Designing a minibinder against a DUF4267 domain-containing protein

A largely nonpolar helical surface offers few charges or hydrogen bonds to hold a partner in register, so a binder has to rely heavily on shape. That was the problem posed by this DUF4267 domain-containing protein from Dothideomycetes, whose site mixed small and bulky hydrophobic residues with scattered polar ones.

Target sequence: MSSLKILANYGVTAFLLSTGLLMLLSPTTMAALFGMPVEDDTFAAGFVQCMGGRNLTFGIIAGIFLQRRDLRAVATMASMLALDGVVDGLVTFKYGSDGKAETILV

Starting minibinder, 79 residues with three helices: SAPEILIIVFELQEISLKNILEELEEREENGEEDFEEARELVRKFIPITRITLRAVKTGGYYSENGEPFTLEDFIRILQ

Predicted complex (target, then binder):
Amino acid sequence: MSSLKILANYGVTAFLLSTGLLMLLSPTTMAALFGMPVEDDTFAAGFVQCMGGRNLTFGIIAGIFLQRRDLRAVATMASMLALDGVVDGLVTFKYGSDGKAETILV
Amino acid sequence: SAPEILIIVFELQEISLKNILEELEEREENGEEDFEEARELVRKFIPITRITLRAVKTGGYYSENGEPFTLEDFIRILQ
């Protein structure tokens, strides 16, 4: 077991926690980074904040599984996060910046 | 430029899945536990992550042979 492997796994946890917190604190900034900008003080910004709560929850759960060295739970969690990744990709292609090639390519 | 955060996410996800697979294989080779089910799950999802990362970088969801990769295709892989 190497420190690099452990660090990489905690990288996902750190990313989920930090992006989750940022979505709660600045939903307009985080939505723009996802390519689906929203207006401040709107229902859409509220949904971004709800996403933030979910990212925090998943980050905490992932961190707990890593600390417990529960490799089966970590494997399941990491695999299911790939499912979320596909959904994010498909949604951003459909709605992000009118689906133009610039949004997709760069 | 627009999906830079998605590239980071998917690169971290791919690295994490590969590291988890290596850890499971190492422990199983050392005789600790049987992780066959967990290993197969991770092996199934590594290519899914690669397809997503490629799509973000190249601007399209396409399989390796150039056919469109759809939500229906993804669901079929999970079955």

Every structure and outcome here reflects a computed view of the interface rather than a laboratory measurement. Each trial was compared with the working design, the best one up to that point.

1. Glu22Phe had no appreciable effect on predicted binding. In the binder's first helix, glutamate had formed a salt bridge with target Lys5, which phenylalanine only grazed. The bridge therefore appeared dispensable, but the swap offered no advantage and was not kept.

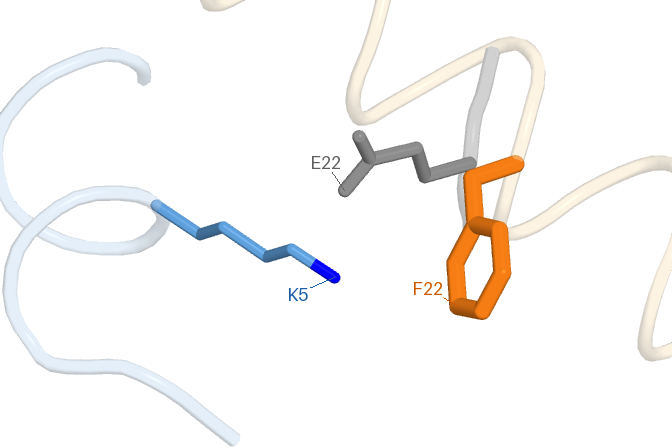
Glu22Phe beside target Lys5, with the old side chain in gray, the new one in orange and the target residue in blue. Dashes in these pictures mark polar contacts in a single prediction; the description keeps to bonds found in a majority of the models.

2. Following Tyr61Phe, predicted affinity increased greatly. This binder loop residue kept its contacts with target Gly89, Leu90 and Phe93 and added Val86. Binder Phe69, Leu71 and Glu72 also gained contacts with target Leu90, Val91 and Lys94, respectively. Removing the hydroxyl probably let the ring settle against a nonpolar patch without burying a polar group. The variant became the working design.

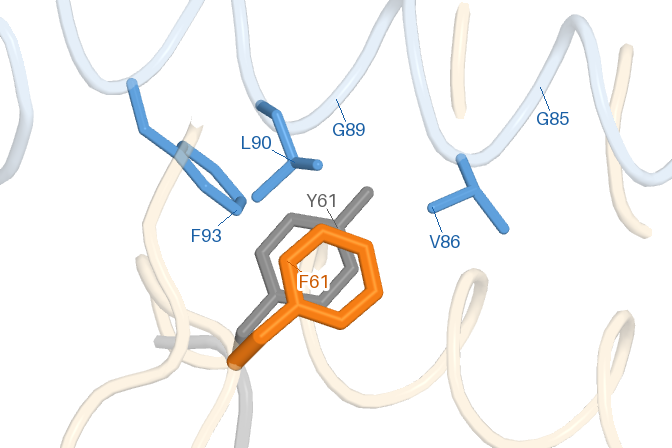
Tyr61Phe with target Val86, Gly89, Leu90 and Phe93.

3. The Leu17Glu variant was expected to bind far more weakly than the working design. Leucine in the first helix had rested on target Ala78, whereas glutamate hardly reached Ala78 or Ala82. Alanine side chains cannot compensate a carboxylate for lost water, which may explain the penalty. Leucine stayed.

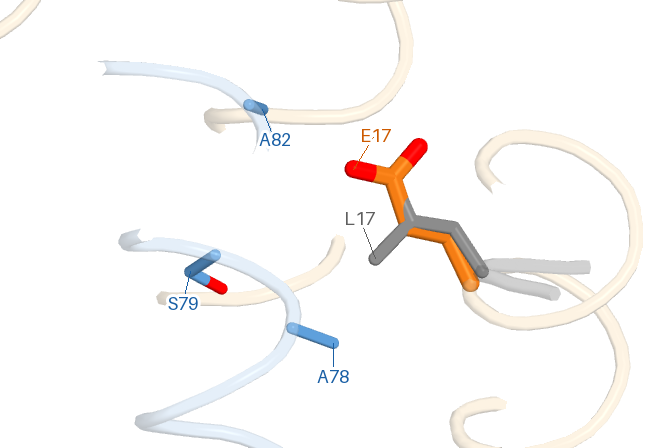
Leu17Glu with target Ala78, Ser79 and Ala82.

4. Phe45Thr left modelled binding about the same. The ring, in the binder's second helix, had covered target Ser79, Met80 and Ala82. Threonine contacted only Ser79 but hydrogen-bonded to it, perhaps offsetting the lost packing. The edit was not carried forward.

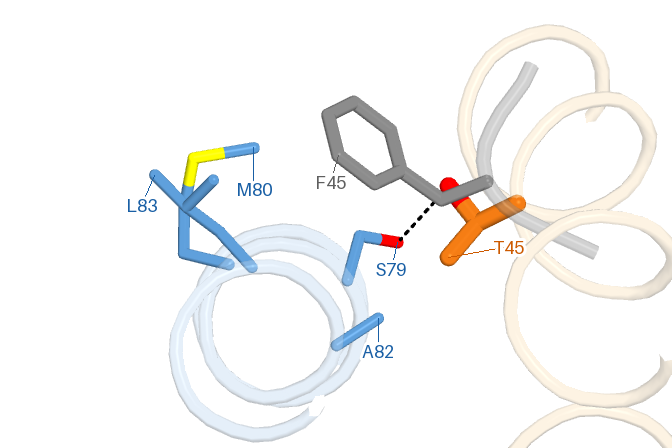
Phe45Thr with target Ser79, Met80, Ala82 and Leu83.

5. Computed affinity fell sharply after Gly60Lys. Both residues at this binder loop position merely brushed target Phe93, so their direct contacts did not explain the result. Glycine allows backbone angles that strain other residues, and the loop may have needed them. Glycine was retained.

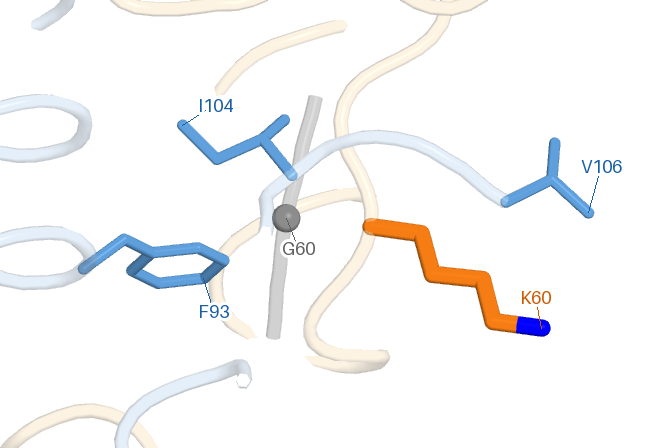
Gly60Lys with target Phe93, Ile104 and Val106.

6. For Gln13Leu, binding was predicted to be stronger than the working design's. Glutamine in the first helix had hydrogen-bonded to the backbone of target Ala78, while leucine lay against target Val12 and Leu81. Among such nonpolar neighbours, hydrophobic packing was apparently worth more than that bond. The edit joined the working design.

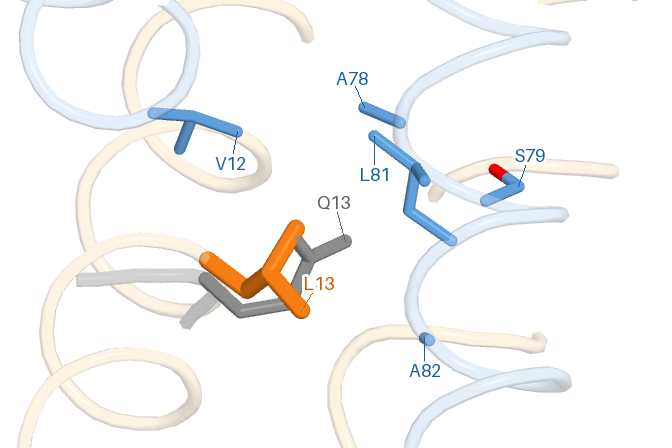
Gln13Leu with target Val12, Ala78 and Leu81.

7. Gly60Lys, now made in the design carrying Leu13, greatly weakened predicted binding. Lysine only skimmed target Phe93 and Ile104, while binder Phe61 lost target Val86 and binder Glu72 lost its salt bridge to target Lys94. This suggested a disturbance spreading from the loop, and the edit was dropped.

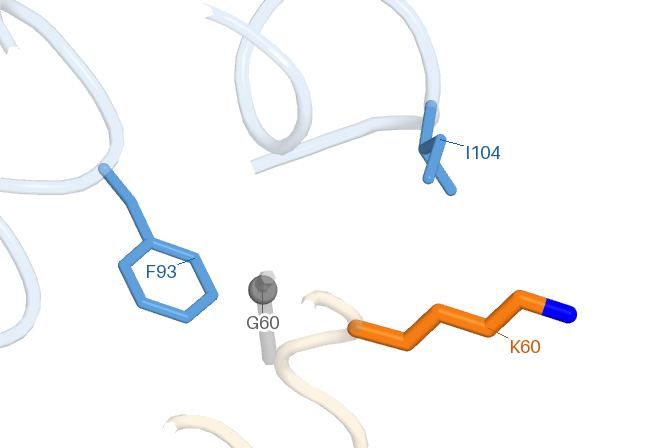
Gly60Lys with target Phe93 and Ile104.

8. With Ser1Asn/Ser16Leu, modelled affinity increased. Binder position 1 had no consistent target contact before or after. At position 16 in the first helix, a hydrogen bond to target Asn9 gave way to packing against Asn9, Val12, Val74 and Ala78, and binder Asn19 picked up a hydrogen bond to Asn9. The broader packing was a plausible contributor, though neither edit was tested alone. Both were carried forward.

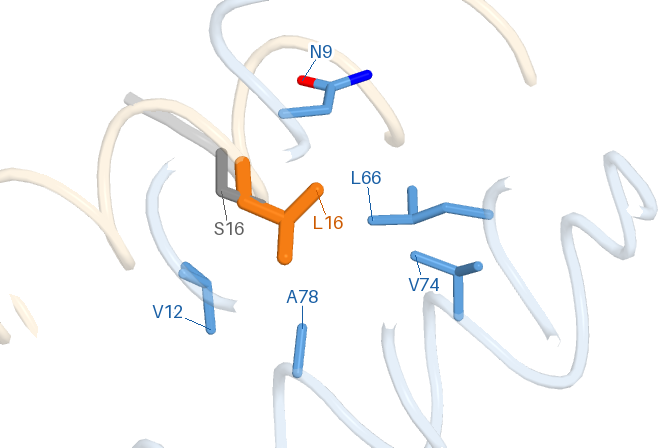
Ser16Leu with target Asn9, Val12, Val74 and Ala78.

9. Binding of the Leu12Tyr/Ile20Tyr variant was expected to be much weaker. In the first helix, Tyr12 gave up leucine's contact with target Phe15 and hydrogen-bonded to the backbone of target Ala8 and Val12. Binder Tyr20 spread beyond target Val74 and Ala75 to Asn9, Leu71 and Ala78. The binder shifted on the target, possibly to accommodate the larger rings, whose separate effects remained unknown. Neither was kept.

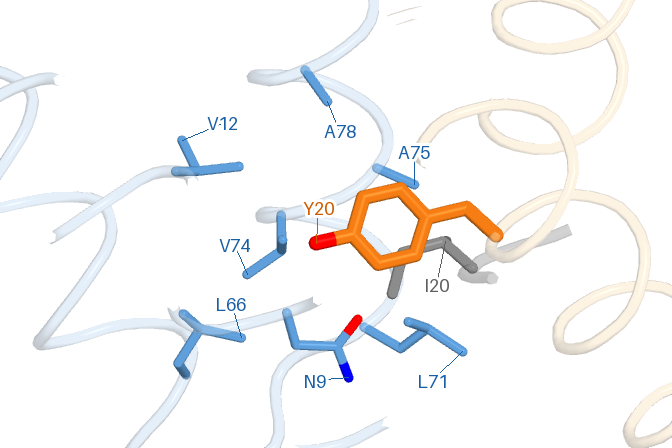
Ile20Tyr with target Asn9, Leu71, Val74, Ala75 and Ala78.

10. Val9Gly made little difference to predicted binding. Valine in the first helix had leaned on target Phe15, which glycine scarcely reached. New contacts elsewhere, including binder Leu13 with target Ala78 and binder Val56 with target Phe93, may have compensated. The working design kept valine.

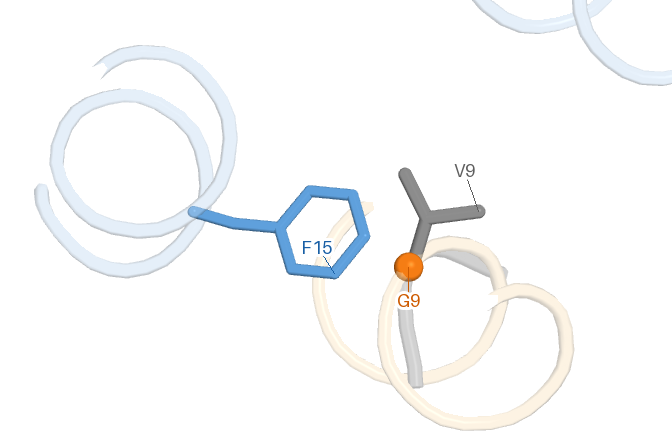
Val9Gly with target Phe15.

11. Predicted affinity decreased following Phe69Tyr. The binder's loop phenylalanine had lain against target Leu90, but tyrosine left it and made only glancing contact with target Ile104 and Leu105. As at binder position 61, a hydroxyl seemed poorly suited to this nonpolar patch. The edit was set aside.

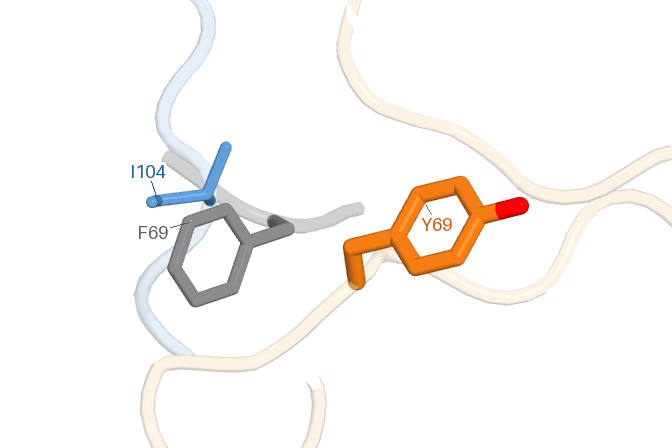
Phe69Tyr near target Ile104, with the old binder superimposed on the new pose.

12. For Gly60Asp, expected binding was far weaker than the working design's. Aspartate lacked even glycine's faint contact with target Phe93, and binder Ala55, Phe61 and Phe69 lost target Phe93, Val86 and Leu90, respectively. Since side chains of either charge fared badly, the likelier cause was the loop's need for glycine, which stayed.

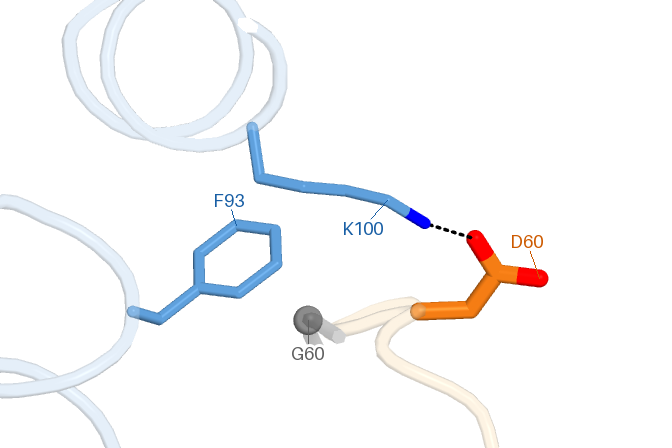
Gly60Asp with target Phe93 and Lys100.

13. Ile8Trp left computed binding essentially unchanged. Isoleucine in the first helix had packed against target Phe15, while the larger indole hardly met it. As with binder Val9, this individual contact seemed to matter little. Tryptophan was not adopted.

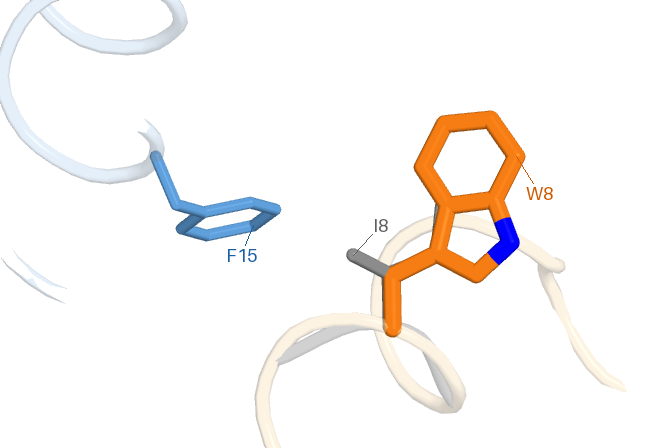
Ile8Trp with target Phe15.

14. Modelled affinity dropped steeply after Val42His/Phe74Met. Val42 in the binder's second helix had touched target Ala75, and Phe74 in its third had contacted target Leu83, Val87 and Leu90. The variant could not be placed reliably on the target, so its contacts offered no explanation, and neither edit could be singled out. Both were discarded.

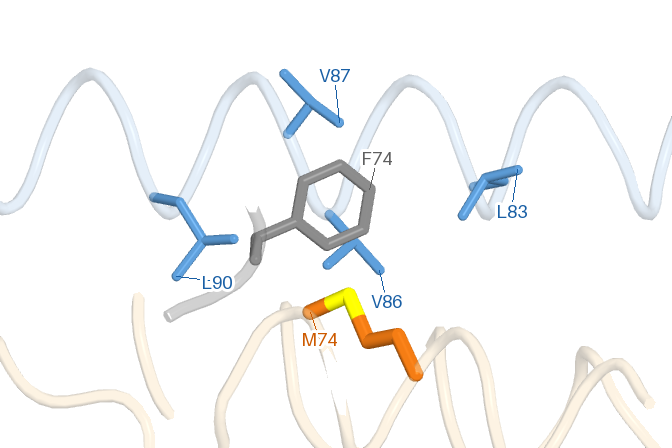
Phe74Met with target Leu83, Val86, Val87 and Leu90, the variant overlaid on the earlier design's pose.

15. The Phe61Trp variant was predicted to bind more weakly than the working design. Tryptophan kept target Leu90 and Phe93 but, like the original tyrosine, missed Val86. Binder Phe69 and Leu71 also lost target Leu90. The patch seemed to fit a plain phenyl ring better than either larger, more polar alternative, and phenylalanine remained.

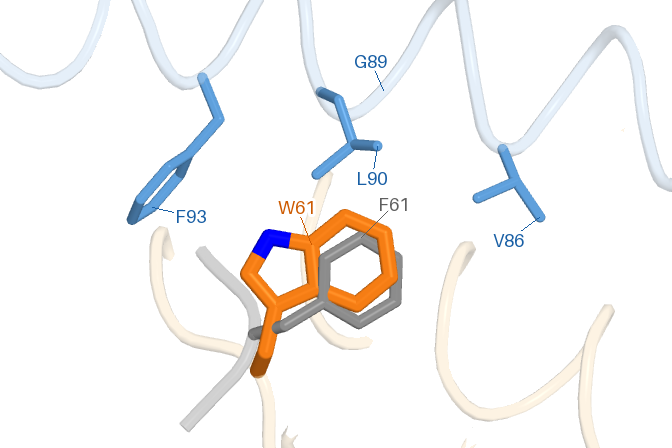
Phe61Trp with target Val86, Gly89, Leu90 and Phe93.

16. Phe10Leu/Leu16Ser, both in the first helix, severely weakened predicted binding. Binder position 10 still contacted target Gly85. Ser16 regained its hydrogen bond to target Asn9 but gave up the packing against Val12, Val74 and Ala78. This agreed with trial 8 in suggesting a preference for leucine, although Phe10Leu may have shared the cost. The pair was not kept.

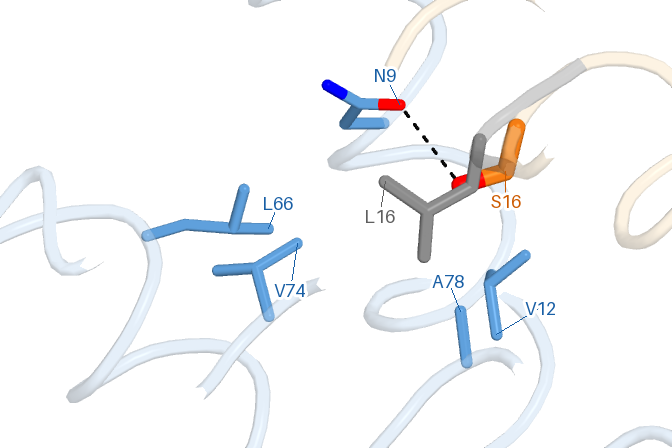
Leu16Ser with target Asn9, Val12, Val74 and Ala78.

17. After Asn19Thr, computed affinity decreased greatly. Asparagine in the first helix had hydrogen-bonded to target Asn9 and the backbone of target Lys5. Threonine still touched Lys5 but formed neither bond, probably because its short, branched side chain lacked the amide's reach. Asparagine stayed.

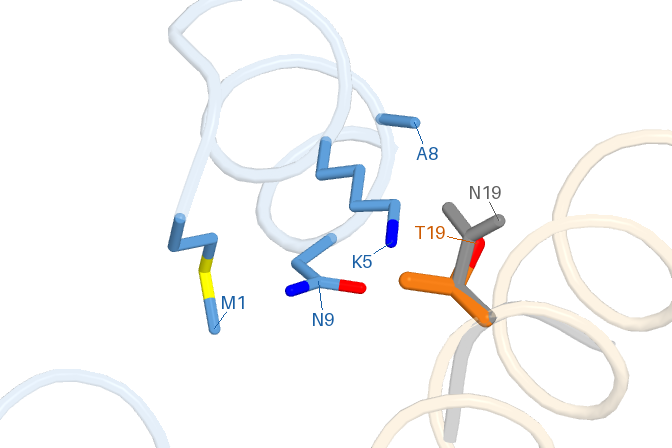
Asn19Thr with target Met1, Lys5, Ala8 and Asn9.

The best design overall came from trial 8. It carried Ser1Asn/Gln13Leu/Ser16Leu/Tyr61Phe, had a confidently modelled interface, and was predicted to bind far better than the start.

Final sequence: NAPEILIIVFELLEILLKNILEELEEREENGEEDFEEARELVRKFIPITRITLRAVKTGGFYSENGEPFTLEDFIRILQ

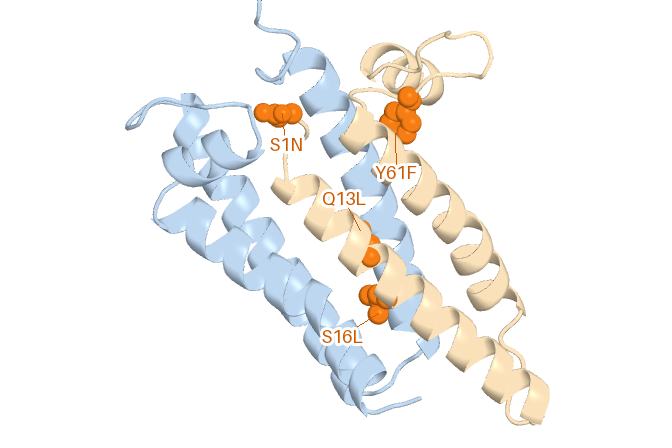
The final complex, with the target in pale blue, the binder in pale orange and side chains that differ from the start as orange spheres.

Against this target, the predictions favored an aliphatic face on the binder's first helix: leucine at 13 against target Val12 and Leu81, leucine at 17 against target Ala78 and, on evidence from paired edits, leucine at 16. Beside that face, they favored asparagine at 19 for hydrogen bonds to target Lys5 and Asn9. For the patch around target Leu90, they preferred phenylalanine at binder positions 61 and 69, with glycine at 60 probably shaping the loop.

Binder positions 8, 9, 22 and 45 each tolerated the one replacement tried. The predictions argued against charge at 17 or 60, tyrosine at 61 or 69, tryptophan at 61 and threonine at 19, as well as the combinations Leu12Tyr/Ile20Tyr, Val42His/Phe74Met and Phe10Leu/Leu16Ser. Overall, they favored nonpolar side chains sized to fit the target's hydrophobic patches, with an amide placed to meet its polar groups.